A protein surface that mixes charged and nonpolar groups poses a chemical problem for any binder. Covering the nonpolar groups releases ordered water, but covering a carboxylate or hydroxyl is costly unless the binder replaces the hydrogen bonds that water supplied. The site considered here, on an ArsR family transcriptional regulator from Actinomycetes, is such a surface, with acidic side chains lying among leucine, tyrosine and threonine. The structures and changes in binding described below are all predictions, and none has been measured.

The target sequence is: MARSAVTRTSQGGEPAQPPSAPARPLRDQYVQVMKALADPVRLDMLRLIGSGDEYACTALETELPVGKSTISYHVKILNHAGLLSVQRRGRNFFYTVHKDVLDFYAPGILERLALALDSE

The starting binder, a nanobody, is: QVQLQESGGGLVQAGGSLRLSCAASGSSRIVYAYGWYRQAPGKEREFVATIGQLGRTKYADSVKGRFTISRDNAKNTVYLQMNSLKPEDTAVYYCAVRLNASYADPDDFDYWGQGTQVTVSS

Residues are numbered sequentially along each chain, without an antibody numbering scheme. In the starting model, I30 and Y32 of the binder's CDR1 rest on target S51 and Y55, respectively. In CDR2, Q53 lies against target L48 and hydrogen-bonds to target S51, Y55 and the backbone-linked partner E63, while binder L54 covers target D44 and L48. In CDR3, A101 rests on target Y55 and pairs its backbone with that of target A56. Binder S102 meets target E54, binder A104 has a backbone hydrogen bond with target T58, and binder P106 lies against target T62. Each step makes one or more replacements in the binder and is compared with the baseline, the best design up to that point.

Adding G55D+S102R to the binder should make predicted binding no different. Binder position 55, previously without a steady contact, now holds a carboxylate near the like charge of target E120. The arginine at 102 gives up the serine's contact with target E54 and only grazes target A56. Neither new charge finds a partner, and the baseline stands.

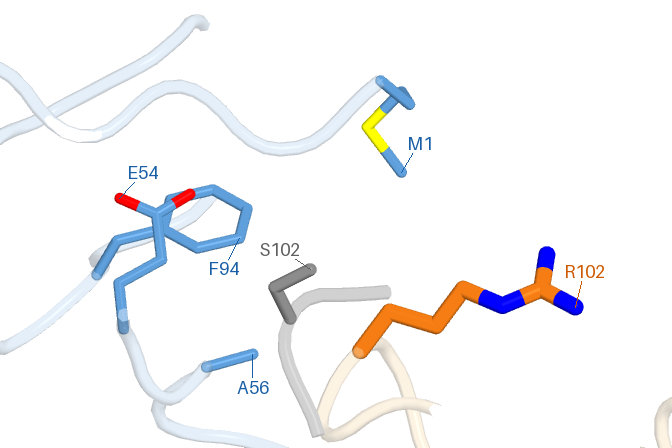
S102R is shown near target E54, A56 and F94, with the old side chain in gray, the new one in orange and target residues in blue. In every panel, a dashed line is a polar contact in that particular model; only those that persist from model to model count as bonds in the text.

The sequence containing S102G is predicted to bind the target more loosely. Serine lay against target E54, whereas the glycine variant cannot be placed on the target with confidence. Removing the side chain may both forfeit that contact and make CDR3 more flexible. The serine stays.

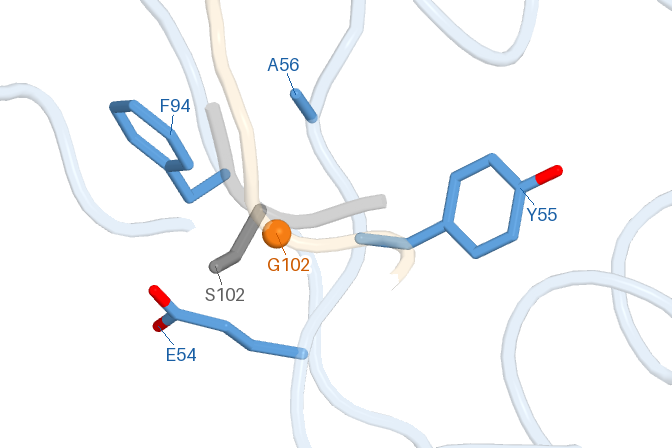
S102G is shown with target E54, Y55, A56 and F94.

In silico, Y103W should leave affinity for the target about the same. The binder's tyrosine only brushed target A56 and T58, and the larger indole settles against T58. However, binder A104 loses its hydrogen bond to that threonine, and binder P106 leaves target T62. Gain and loss plausibly cancel, and the baseline is unchanged.

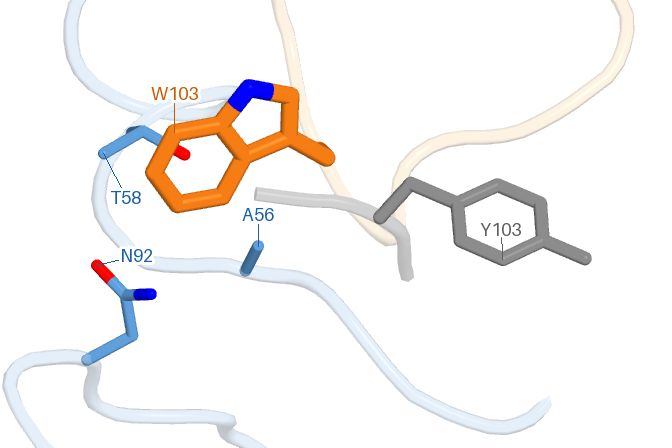
Y103W is shown with target A56, T58 and N92.

Adding Q53R+S102K+A104D is expected to make binding weaker, and no reliable pose emerges. Three charges replace residues that all touched the target. The glutamine had the most partners, target L48, S51, Y55 and E63, and arginine may be unable to reproduce that arrangement. The loss cannot be assigned to any one replacement, and none is kept.

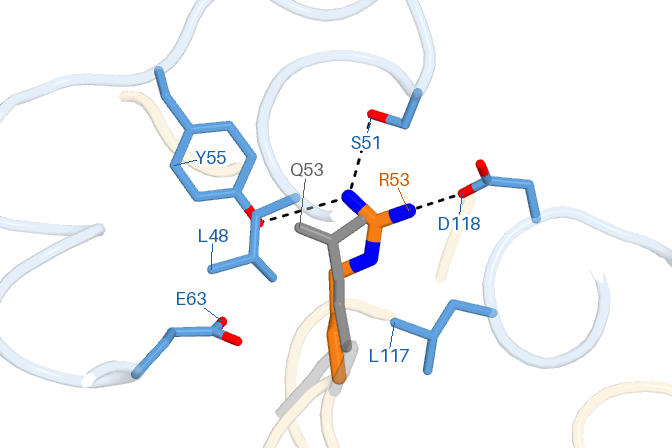
Q53R is shown with target L48, S51, Y55 and E63.

The sequence containing L54K+R56F is predicted to bind far more loosely, again without a dependable pose. Binder L54 covered target D44 and L48, while binder R56 only skimmed target E63 and P65. Lysine might seem a natural partner for D44, but it would also bring a charge against the nonpolar L48. The phenylalanine may share the blame, and both are discarded.

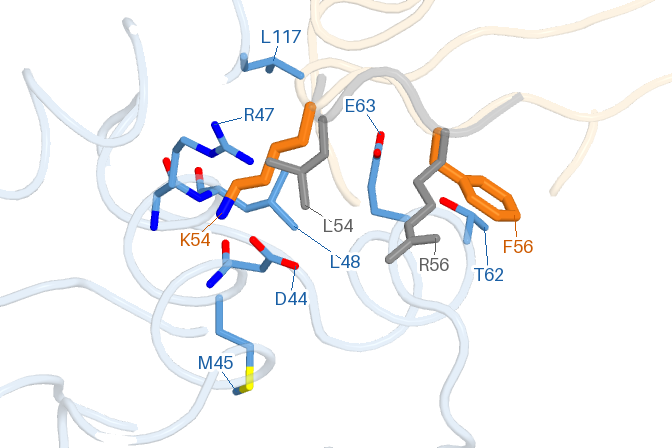
L54K+R56F is laid onto the earlier design's pose, beside target D44, R47, L48 and E63.

In silico, P106R should not appreciably alter affinity. Proline rested on target T62, whereas arginine finds no steady partner, and the hydrogen bond between binder A104 and target T58 also disappears. These contacts seem dispensable in this baseline, but the arginine offers no advantage and is not adopted.

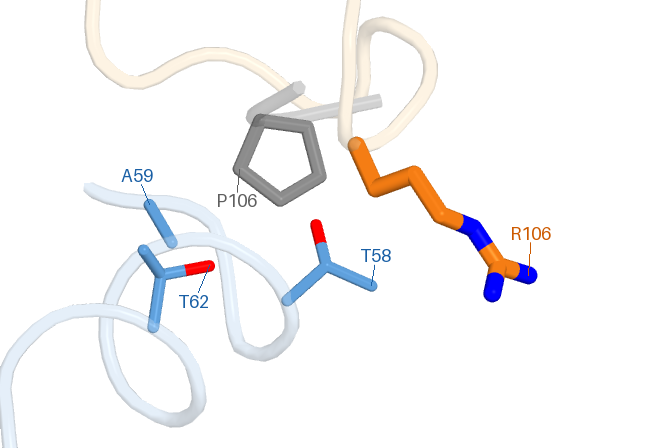
P106R is shown with target T58, A59 and T62.

Adding A101P+S102P should make predicted binding much weaker. The original residues met target E54 and Y55 and paired with the backbone of target A56, but the variant's position is uncertain. Consecutive prolines restrict the backbone severely and remove two amide hydrogens, which may prevent CDR3 from following this target loop. The baseline is retained.

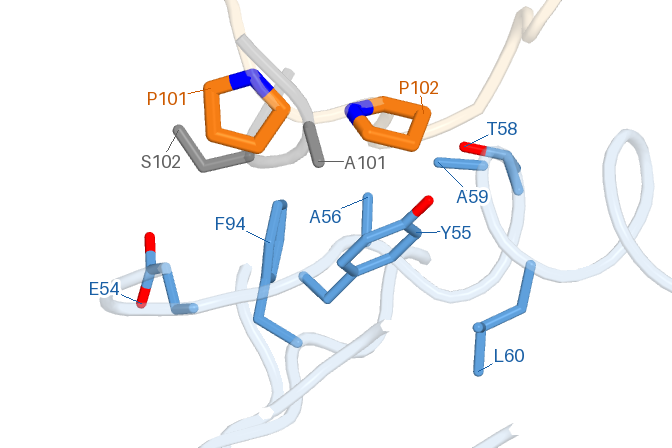
A101P+S102P is laid onto the earlier design's pose, beside target E54, Y55 and A56.

The sequence containing Y103V is predicted to bind more tightly. Where tyrosine made only glancing contact with target A56 and T58, valine has a backbone hydrogen bond with T58. Since its side chain cannot form such a bond, the benefit is probably indirect: a compact, β-branched residue may hold the main chain in a better position. This design becomes the baseline.

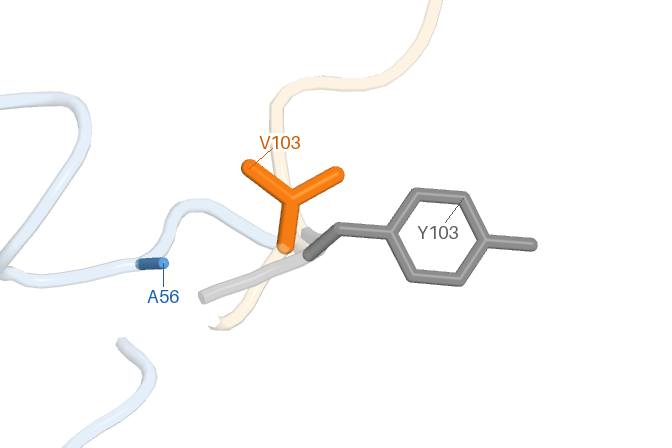
Y103V is shown beside target A56.

In silico, A101P alone should lower affinity sharply. Like alanine, the proline rests on target Y55 and keeps the backbone pairing with target A56. Binder Y32 gains a hydrogen bond to the backbone of target S51, while binder Q53 loses its bond to target Y55. So modest an exchange does not explain so large a loss. The baseline keeps its alanine.

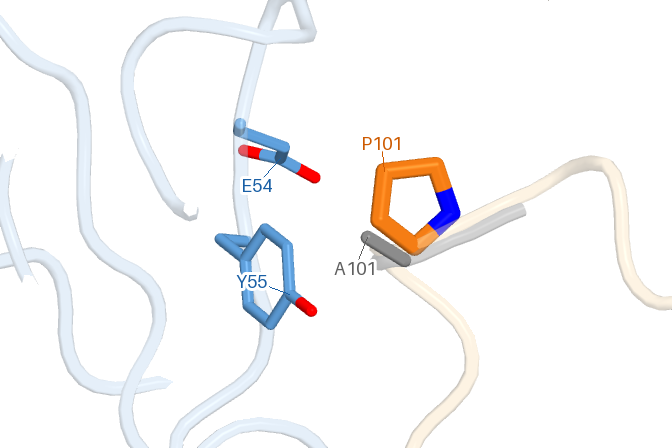
A101P is shown with target E54 and Y55.

Adding G52I+L54F is expected to make binding much weaker. In the current baseline, binder G52 lies just within reach of target E63, and binder L54 contacts target L48 and L117 and has a backbone hydrogen bond with E63. The variant yields no trustworthy pose. Both replacements add bulk, which may crowd CDR2 off the helices, and neither is carried forward.

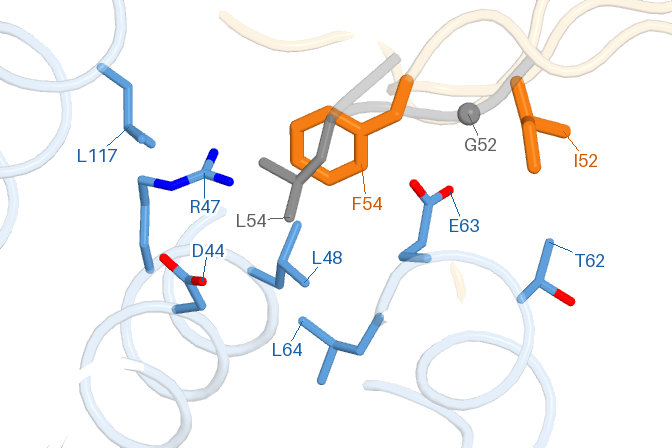
G52I+L54F is shown with target D44, L48, E63 and L117.

The sequence containing V103S+P106Q is predicted to bind far more loosely. Serine loses the valine's backbone bond to target T58 and has only marginal contact there and at target A56. Glutamine finds no lasting partner where proline lay against target T58 and T62, and binder S102 loses a hydrogen bond to target E54. Exchanging two conformationally restricted residues for more flexible, polar ones may loosen the whole loop. The pair is rejected.

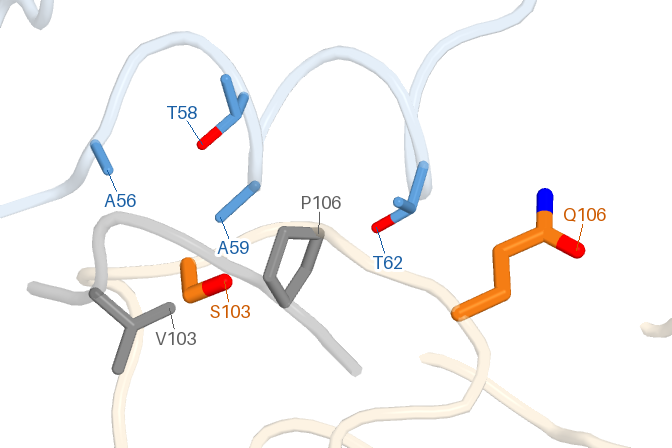
V103S+P106Q is shown with target A56, T58, A59 and T62.

In silico, L99I+A104T should lower affinity substantially. Binder position 99 has no steady target contact as either residue. Threonine at 104 keeps the backbone bond to target T58 and adds contact with target N92 and F94, although binder P106 slips off T58. The contacts alone do not account for the outcome, and the two new β-branched residues may instead distort CDR3. The baseline stands.

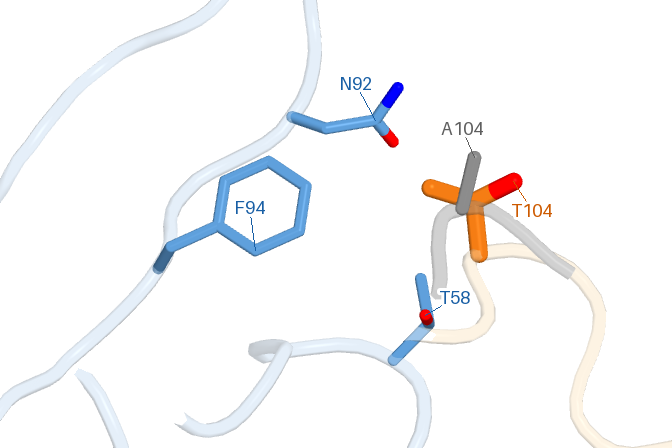
A104T is shown with target T58, N92 and F94.

Adding Y32S+L54Y should make predicted binding much weaker, and the pose becomes unreliable. Serine removes the binder ring that lay against target Y55, while tyrosine puts a larger, partly polar group where leucine met target L48 and L117. Either change could be responsible, and both are dropped.

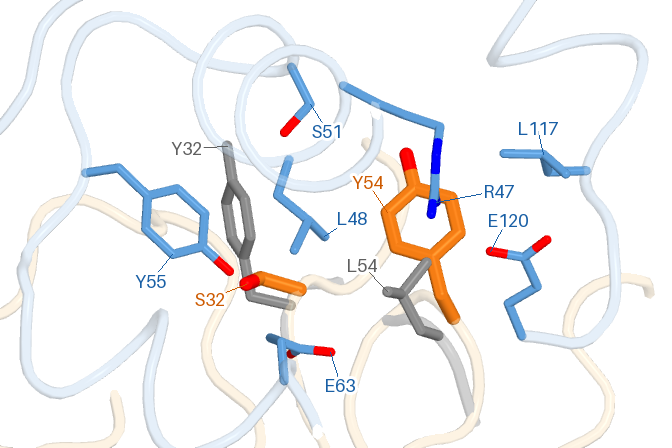
Y32S+L54Y is shown with target L48, S51, Y55 and L117.

The sequence containing R56Y+A101P+A104G is predicted to bind more tightly. Binder R56 had bonded to the backbone of target L64 and rested on target P65. Tyrosine spreads across target D44, E63, L64 and P65 and hydrogen-bonds to D44, supplying both a broad ring and a partner for the carboxylate. Proline at 101 retains the alanine's contacts, while glycine at 104 loses the bond to target T58 and only skirts T58 and N92.

The surrounding interface also shifts. Binder Y32 and K58 gain hydrogen bonds to the backbone of target S51 and E61, respectively, and binder T50 reaches target T62. Binder I30 leaves target S51, binder P106 leaves target T62, and binder L54 loses its backbone bond to target E63. The tyrosine is a plausible source of the gain, but it is not tested alone. Since A101P by itself was strongly unfavorable, the proline is evidently either tolerated in this setting or outweighed. All three replacements enter the baseline.

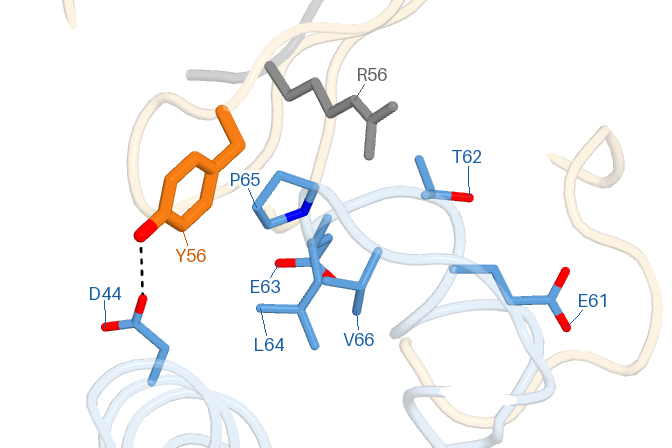
R56Y is shown with target D44, E63, L64 and P65.

In silico, Y32H+A33L should raise affinity. Histidine keeps a ring against target Y55 and hydrogen-bonds to it, in place of the tyrosine's bond to the backbone of target S51. Leucine lies against target T62, which alanine scarcely reached, as binder T50 withdraws from it. Binder L54 and V103 gain contact with target R47 and A59, respectively, while binder Q53 loses its backbone bond to target E63. A closer fit of CDR1 around Y55 and T62 may explain the gain, and the pair is carried forward.

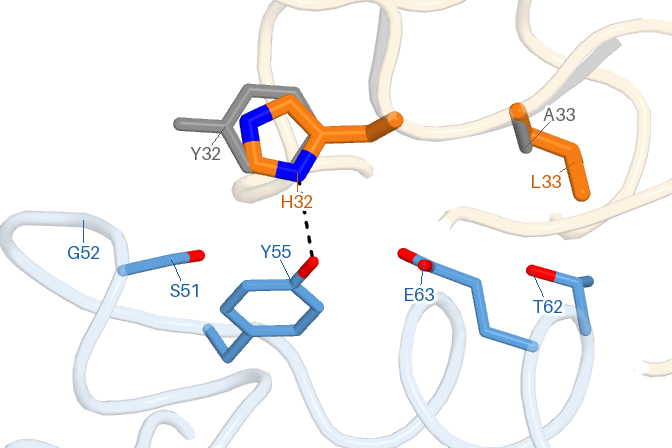
Y32H+A33L is shown with target S51, Y55, T62 and E63.

Adding S102L+G104L is expected to make binding tighter. Serine at 102 had hydrogen-bonded to target E54 and touched target F94, and leucine gives up that bond to lie across E54, Y55 and F94. The leucine at 104 covers target N92 and F94, where glycine hardly met the surface, and binder Q53 gains a hydrogen bond to target E63. Burying the phenyl ring with two aliphatic side chains probably repays the lost polar contact. Both leucines join the baseline.

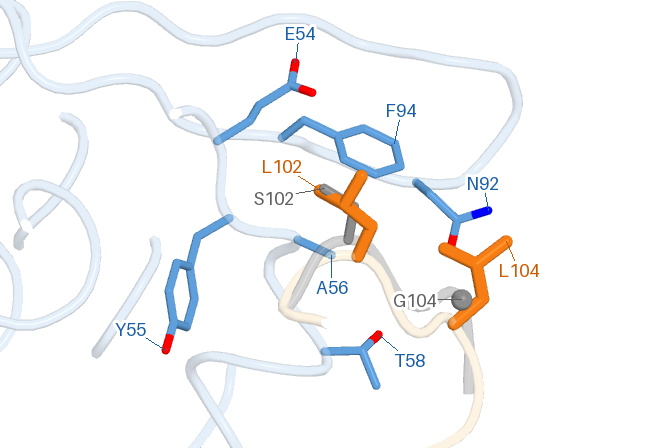
S102L+G104L is shown with target E54, Y55, N92 and F94.

The sequence containing L54G+R98S+D105T is predicted to bind far more loosely and cannot be positioned with any certainty. Glycine removes the side chain covering target D44 and L48, and serine is probably too short to keep the arginine's hydrogen bond to target T62. Binder D105 only grazed target T58, so the first two replacements are the likelier causes. None is kept.

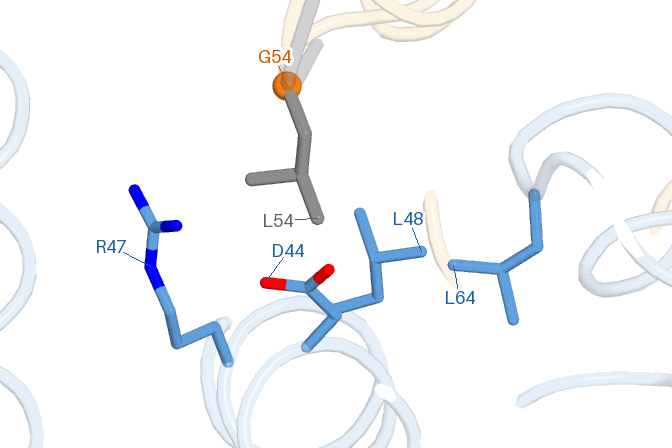
L54G is laid onto the earlier design's pose, beside target D44, R47, L48 and L64.

The best design is therefore the baseline reached with S102L+G104L. It differs from the start by Y32H+A33L+R56Y+A101P+S102L+Y103V+A104L, has a confidently modelled interface, and is predicted to bind far more tightly.

Its sequence is: QVQLQESGGGLVQAGGSLRLSCAASGSSRIVHLYGWYRQAPGKEREFVATIGQLGYTKYADSVKGRFTISRDNAKNTVYLQMNSLKPEDTAVYYCAVRLNPLVLDPDDFDYWGQGTQVTVSS

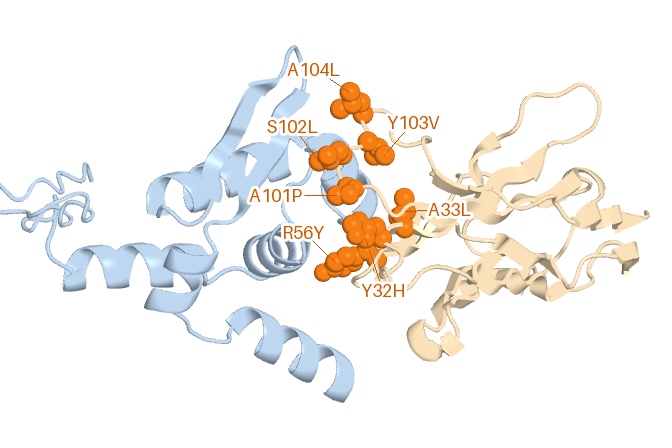
The final complex is shown with the target in pale blue, the binder in pale orange and the side chains that differ from the start as orange spheres.

The predictions favor a binder that covers this site with mostly uncharged side chains and places hydrogen bonds among them. In CDR2, they favor glutamine at 53, bonding to target Y55 and E63, leucine at 54 over target D44 and L48, and tyrosine at 56, bonding to D44 and covering target L64 and P65. In CDR1, they favor histidine at 32 against target Y55 and leucine at 33 against target T62. In CDR3, they favor backbone pairing between binder 101 and target A56, a compact valine at 103, and leucines at 102 and 104 around target F94. Binder K58 and R98 supply further hydrogen bonds, to the backbone of target E61 and L64 and to target T62, respectively.

The predictions give no support to adding charge simply because the site is acidic. They also disfavor glycine at 102, consecutive prolines at 101 and 102, and proline at 101 without accompanying changes. Above all, they favor leaving binder L54 in place: every variant that makes it charged, aromatic or glycine is predicted to bind far more weakly, although each also carries another replacement.